# Mutating a minibinder against a Pseudomonadaceae integrase

The binder covers an arginine-rich surface on an integrase from Pseudomonadaceae, where helices and a proline-rich loop also expose a few hydrophobic side chains. It is a 68-residue minibinder that meets this surface with two helices and their flanking loops.

Target sequence: MHPLVEAVHHSTKRYRKKGGKANRRQQHARMIKFSQFCAAEGLNSPQQIGARQVIRYWRTEPMMRLADKTLENHYYALVILWELCGKSGTPPRPFMKAEREQRSQP

Starting binder: GDDDEDDLTPRERRYFEDLLARARAGSVSLETFEAALQYLRVFADDSSASPETRRLAAEFEAELRRMQ

The two are predicted to dock like this:
Amino acid sequence: MHPLVEAVHHSTKRYRKKGGKANRRQQHARMIKFSQFCAAEGLNSPQQIGARQVIRYWRTEPMMRLADKTLENHYYALVILWELCGKSGTPPRPFMKAEREQRSQP
Amino acid sequence: GDDDEDDLTPRERRYFEDLLARARAGSVSLETFEAALQYLRVFADDSSASPETRRLAAEFEAELRRMQ
């Protein structure tokens, strides 16, 4: 397991075990998926994760294809991750589908 | 070759241009303003972004703040 992903697992393990199990498992999986993206970009510790990684994550094709409600739930998972890792503030919000695509409108 | 990942994309530039037009028409919520300003600040303050991206992000931010 990549050291960054392992560190995020350890920081989030108690969150996964608390409360309603299905929702927390899903949100935890979203946190881990994001950490795997950060590891693939070459980051080695949670301290290196910042707003730029979140923005790049939102730009990935899988994230770009998500329905707005699902994308918003990914955002909430990252808000919790920020809190569990002791980071200040909140991660950047994703653009919703209409905003992301800037459809040729008229 | 992904130095472009440090810059505003052409799609994002178009988004902010459209956002400014909507803001001038008074049709942008406070929540949308705050999210846009947060996003732009990431690029305006980023030494890894191109000088053009940093300047453009700062200009979009300044324009949006004028409309609040």
């Amino acid at each position: 397991m990549h050291p960054l992903v392992e560190a995020v697992h350890h920081s989030t393990k108690r969150y996964r075990k608390k409360g309603g199990k299905a929702n927390r498992r899903q949100q935890h999986a979203r946190m881990i998926k994001f950490s795997q993206f950060c590891a693939a970009e070459g980051l080695n510790s949670p301290q290196q994760i910042g707003a730029r990684q979140v923005i790049r994550y939102w730009r990935t094709e899988p994230m770009m294809r998500l329905a707005d409600k699902t994308l918003e739930n990914h955002y909430y998972a990252l808000v919790i991750l920020w809190e569990l890792c002791g980071k200040s503030g909140t991660p950047p919000r994703p653009f919703m589908k209409a905003e992301r695509e800037q459809r040729s409108q008229p | 070759g992904d130095d472009d990942e440090d810059d505003l994309t052409p799609r994002e530039r178009r988004y902010f241009e459209d956002l400014l037009a909507r803001a001038r028409a008074g049709s942008v919520s406070l929540e949308t303003f705050e999210a846009a300003l947060q996003y732009l600040r990431v690029f305006a303050d980023d030494s890894s972004a191109s000088p053009e991206t940093r300047r453009l992000a700062a200009e979009f931010e300044a324009e949006l703040r004028r409309m609040q």

All structures and effects described here are computed predictions, not measurements. Each design is compared with the parent, the best design so far, and mutations always refer to the binder.

## Q38D

Q38D reduces predicted binding. In the parent, Gln38 on helix 2 hydrogen-bonds to the backbone of target Thr90, whereas the mutant cannot be placed with confidence. Aspartate is charged and cannot donate a hydrogen bond, which may suit this backbone poorly.

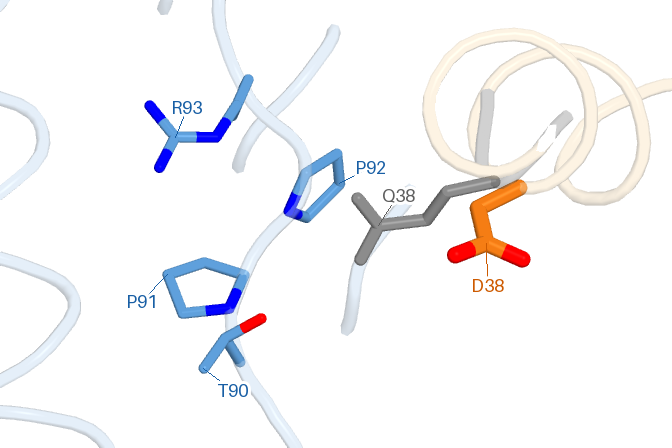
Q38D beside target Thr90, Pro91, Pro92 and Arg93, with the old side chain gray, the new one orange and the target's residues blue. Dashes in these pictures mark polar contacts in a single prediction; some don't hold up in repeat predictions, and the text doesn't count them.

## E12S and Y39W

With E12S and Y39W, the design ranks far worse. Glu12 on helix 1 forms a salt bridge with target Arg59 and touches target Phe95, while Tyr39 on helix 2 rests against target Ile55 and Phe95. Serine gives up the charge and tryptophan adds bulk, but the mutant's pose is too uncertain to separate their effects.

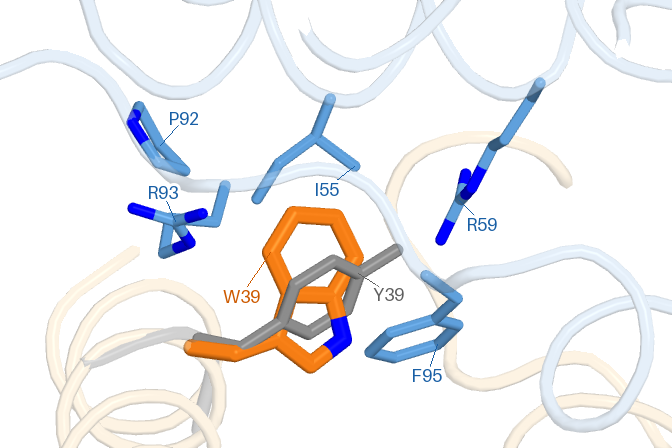
Y39W overlaid on the parent's pose, near target Ile55, Arg93 and Phe95.

## L8F and S48V

Combining L8F and S48V brings a large predicted loss. Both are loop positions: Leu8 only grazes target Arg59, and Ser48 target Arg52. No reliable pose emerges, and such faint contacts do not explain why.

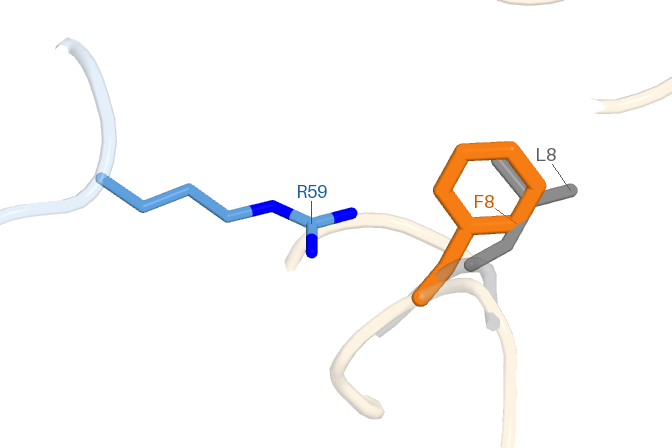
L8F near target Arg59.

## Q38N

Q38N leaves predicted binding essentially unchanged. Asparagine retains the hydrogen bond to the backbone of target Thr90. It is about the size of aspartate, so charge rather than length probably hurt Q38D. The parent keeps Gln38.

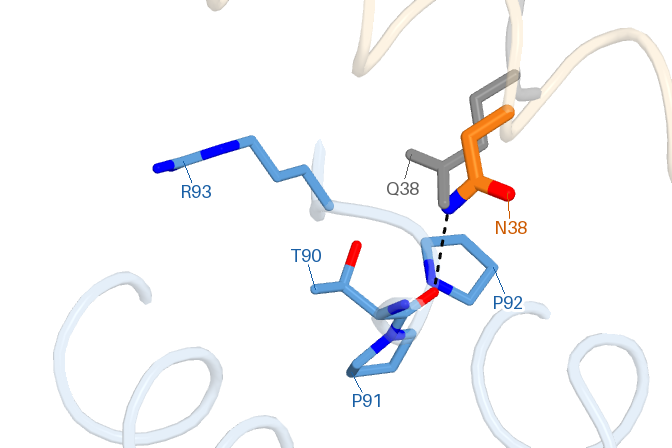
Q38N beside target Thr90, Pro91, Pro92 and Arg93.

## R11F and T32E

R11F with T32E improves predicted binding, and this design becomes the parent. On helix 1, Arg11 lies against target Arg100; Phe11 keeps that contact and also reaches target Phe95 and Arg103. Nearby, binder Tyr15 gains contact with target Arg103, while binder Phe16 loses target Phe95.

An aromatic ring can lie against arginines without repelling them, a plausible advantage here. Position 32 on helix 2 makes no lasting contact before or after, but its added negative charge could also contribute.

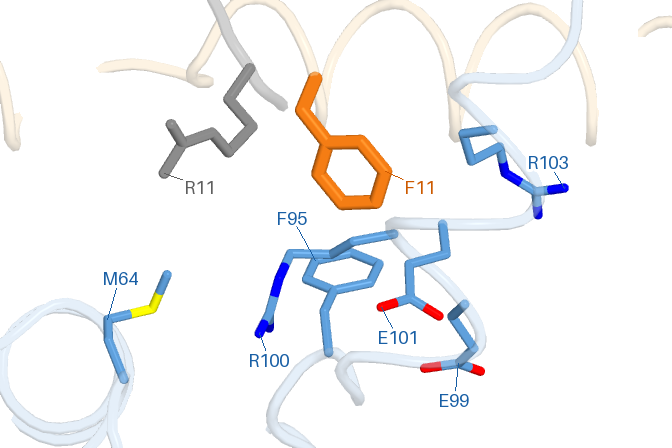
R11F among target Phe95, Glu99, Arg100 and Arg103.

## E5S and F11Q

The predicted effect of E5S and F11Q is strongly negative. Glu5, in the N-terminal loop, has a backbone hydrogen bond with target Arg59, and Phe11 meets target Phe95, Arg100 and Arg103. The mutant gives up both a negative charge and a ring, and its placement is uncertain. Either change could be responsible.

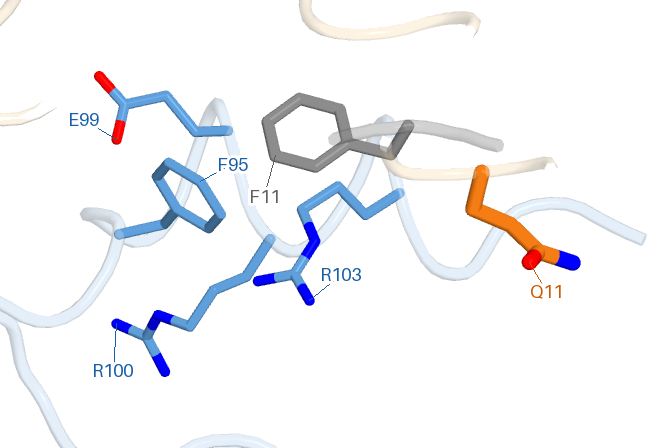
F11Q near target Phe95, Arg100 and Arg103.

## Q38S

Q38S ranks about level with the parent and is not adopted. In this parent Gln38 makes no persistent target contact, and neither does serine. The position seems to tolerate neutral polar side chains of several sizes.

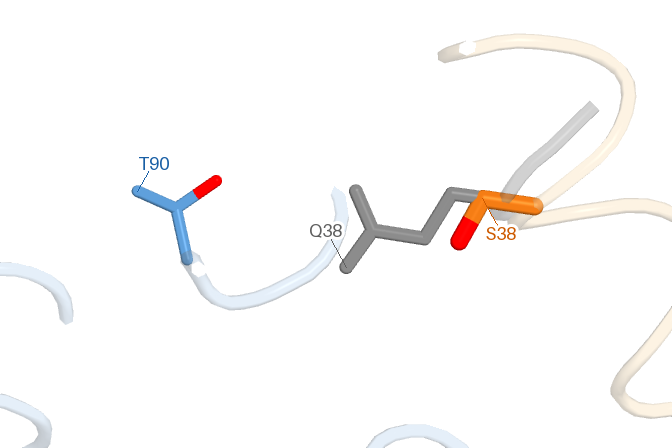
Q38S near target Thr90.

## R22W and F43Y

Together, R22W and F43Y are expected to reduce affinity sharply. Arg22 on helix 1 sits near the like-charged target Arg103, and Phe43 on helix 2 contacts target Ile55. Any relief of repulsion comes with a bulky indole at 22 and a new hydroxyl at 43, and no dependable pose results.

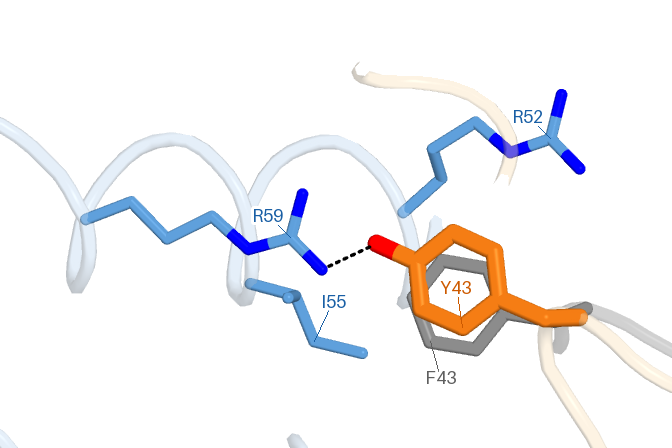
F43Y near target Arg52, Ile55 and Arg59.

## A35S and Y39W

A35S with Y39W yields a predicted gain and becomes the parent. On helix 2, Ala35 has no stable contact, but Ser35 lies against target Arg93 and hydrogen-bonds to its backbone. Trp39 keeps the tyrosine's contacts with target Ile55 and Phe95, loses target Pro92, and also bonds to the Arg93 backbone. Salt bridges return between binder Glu31 and target Arg93, and between binder Glu5 and target Arg56.

Hydroxyl and indole groups both suit an exposed loop backbone, though neither mutation can be credited alone. Since tryptophan fits here, the earlier loss with Y39W may reflect E12S or the different parent.

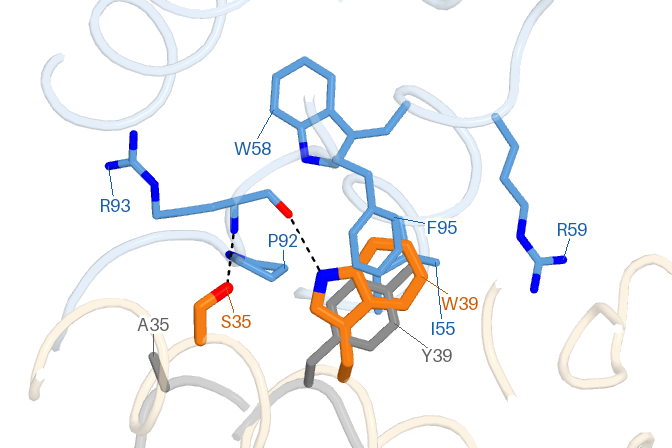
A35S and Y39W with target Ile55, Pro92, Arg93 and Phe95.

## R22H and V42L

Predicted binding falls steeply with R22H and V42L. Histidine removes most of the charge near target Arg103, while leucine enlarges a helix 2 side chain nestled among target Ala51, Arg52 and Ile55. Crowding there is possible, but the mutant's position is unresolved and either mutation may matter.

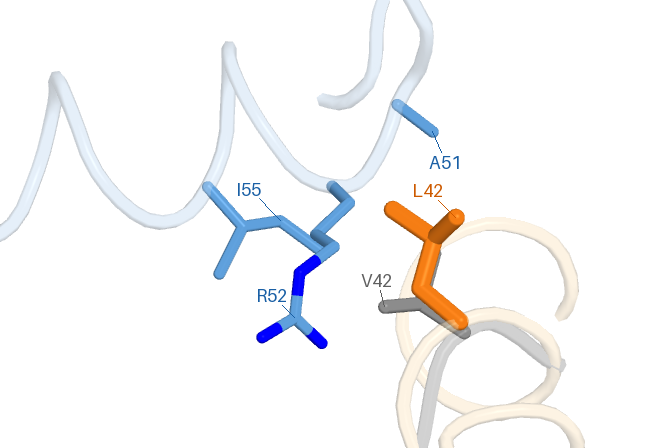
V42L overlaid on the parent's pose, near target Ala51, Arg52 and Ile55.

## F11Y and E12P

The F11Y and E12P design ranks far below the parent and has no trustworthy pose. Tyrosine adds a hydroxyl to the ring contacting target Phe95, Glu99, Arg100 and Arg103. Proline cannot form Glu12's salt bridge with target Arg59 and may distort helix 1, so tyrosine's own effect remains unknown.

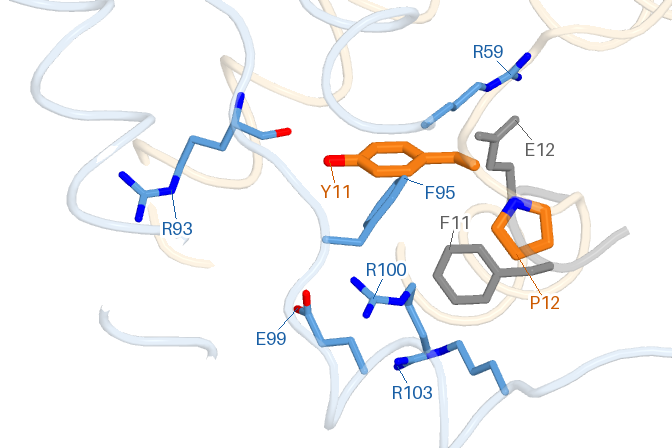
F11Y and E12P overlaid on the parent's pose, near target Arg59, Phe95, Arg100 and Arg103.

## E5D and F11L

E5D with F11L greatly reduces predicted binding. The shorter Asp5 keeps the backbone hydrogen bond with target Arg59 but loses the salt bridge to target Arg56. Leu11 still touches target Phe95, Glu99 and Arg100, but not Arg103. Both shortened side chains give something up.

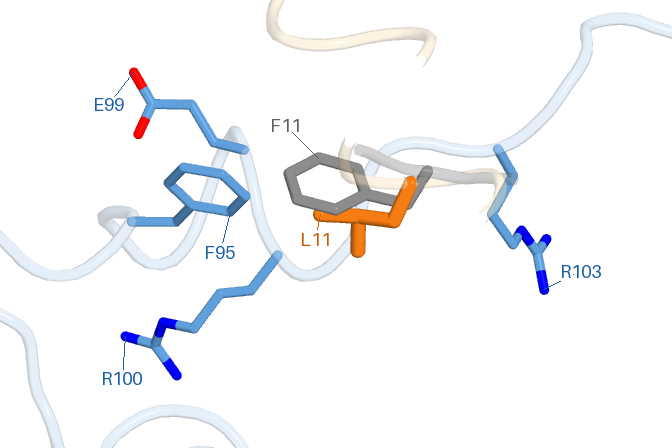
F11L among target Phe95, Glu99, Arg100 and Arg103.

## L8D and F43V

For L8D and F43V, the predicted loss is large. Leu8 only brushes target Arg59, whereas Phe43 now lies against target Ile55 and Arg59. Valine may be too short to cover that patch, though the uncertain pose leaves room for an effect of Asp8.

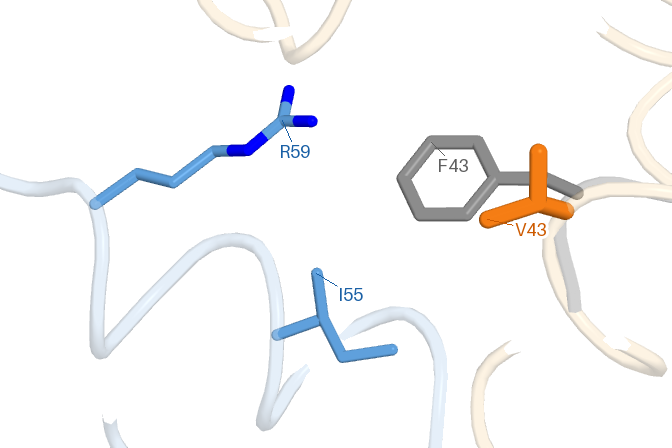
F43V overlaid on the parent's pose, near target Ile55 and Arg59.

## F11L

F11L alone ranks far worse. Leucine holds on to target Arg100 but loses target Phe95, Glu99 and Arg103. Hydrophobicity is apparently not enough: the broad, flat ring seems needed to span these residues.

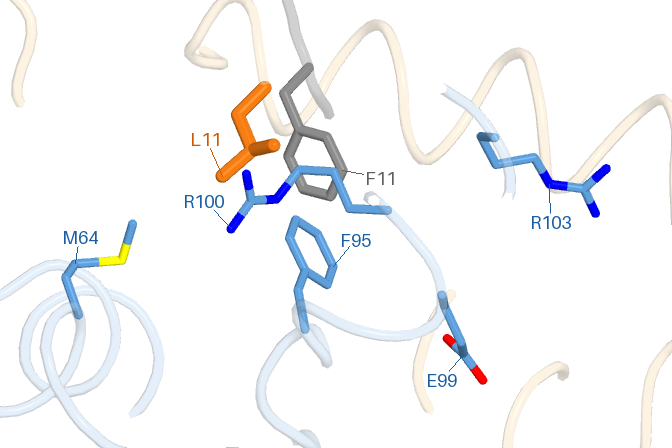
F11L near target Phe95, Glu99, Arg100 and Arg103.

## F43Y

On its own, F43Y has a strongly negative predicted effect. The parent's ring contacts target Ile55 and Arg59, but with a hydroxyl added the binder no longer settles reliably. The site may lack room or a partner for that polar group, which could also explain the loss when F43Y accompanied R22W.

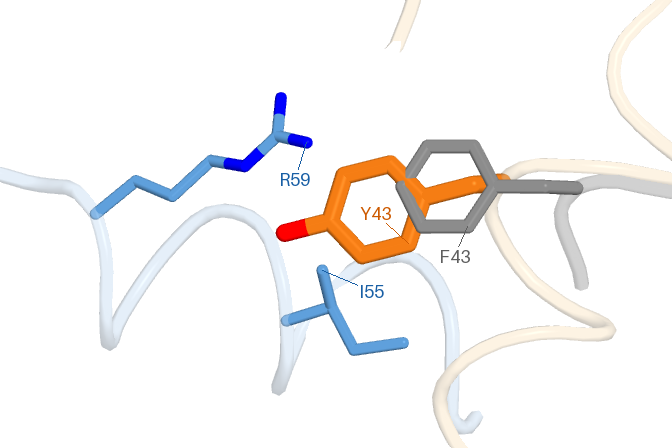
F43Y overlaid on the parent's pose, near target Ile55 and Arg59.

## D6S and F43D

D6S plus F43D is expected to weaken binding greatly. Serine removes a loop charge that pairs with target Arg52 and Arg56, and aspartate replaces the ring beside target Ile55 and Arg59 with a small charged group. The pose is doubtful, and both changes plausibly contribute.

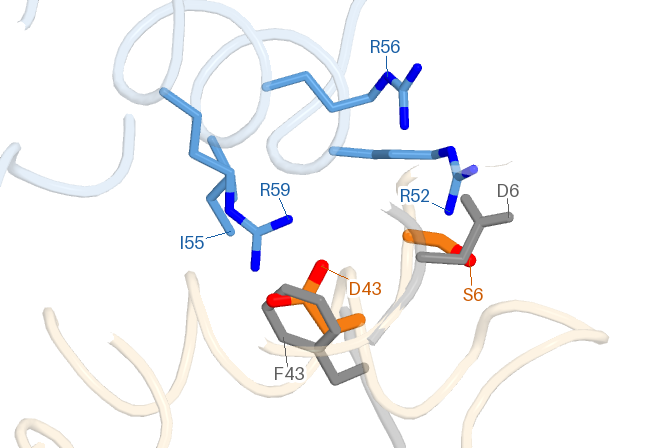
D6S and F43D overlaid on the parent's pose, near target Arg52, Ile55, Arg56 and Arg59.

## T9L

T9L is expected to enhance affinity and is kept. Thr9, in the loop before helix 1, scarcely reaches target Arg59, while leucine lies against it. Binder Arg14 also gains contact with target Arg103. The longer nonpolar side chain probably helps by covering part of Arg59's hydrocarbon stem.

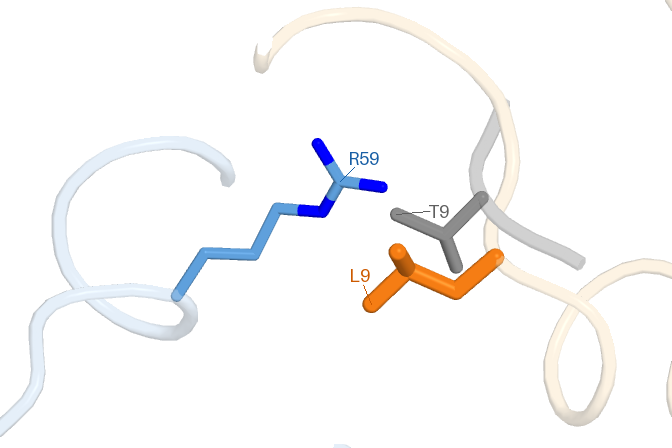
T9L beside target Arg59.

## What this target wants from a binder

The best design carries T9L, R11F, T32E, A35S and Y39W. It ranks far better than the start, with a confidently predicted interface.

Best binder: GDDDEDDLLPFERRYFEDLLARARAGSVSLEEFESALQWLRVFADDSSASPETRRLAAEFEAELRRMQ

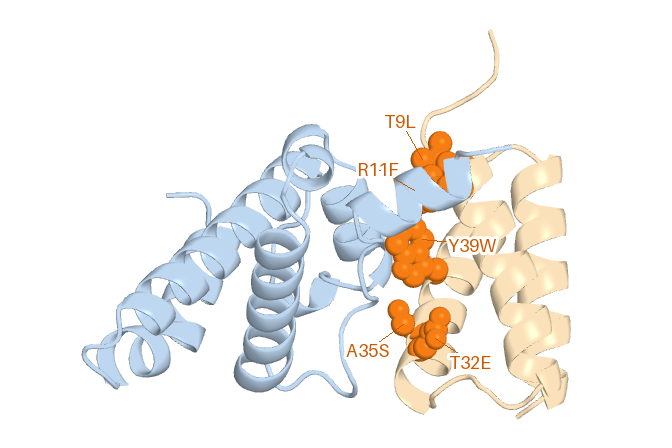
The whole complex, with the target pale blue, the binder pale orange and the side chains that differ from the start as orange spheres.

The predictions favor closely fitted nonpolar contacts. Binder Phe11 spans target Phe95, Arg100 and Arg103, with Tyr15 alongside. Binder Trp39, Val42 and Phe43 surround target Ile55, and Leu9 and Phe43 lie against target Arg59. Phenylalanine at 11 and 43 and leucine at 9 have the most direct support.

Around these, the favored design pairs acids with the target's arginines: binder Glu5 and Asp6 with Arg56, Glu12 with Arg59, Asp18 with Arg103, Glu31 with Arg93 and Asp46 with Arg52. None of these pairs was tested alone. Along the target's loop, the predictions favor neutral hydrogen-bonding side chains, with binder Ser35 and Trp39 at the backbone of target Arg93, and Gln38 at that of target Thr90.

They disfavor aspartate at binder position 38, leucine at 11 and tyrosine at 43. Smaller residues at 43, a larger one at 42 and loss of the acids at 5, 6 or 12 also look risky, although those losses come only from paired mutations.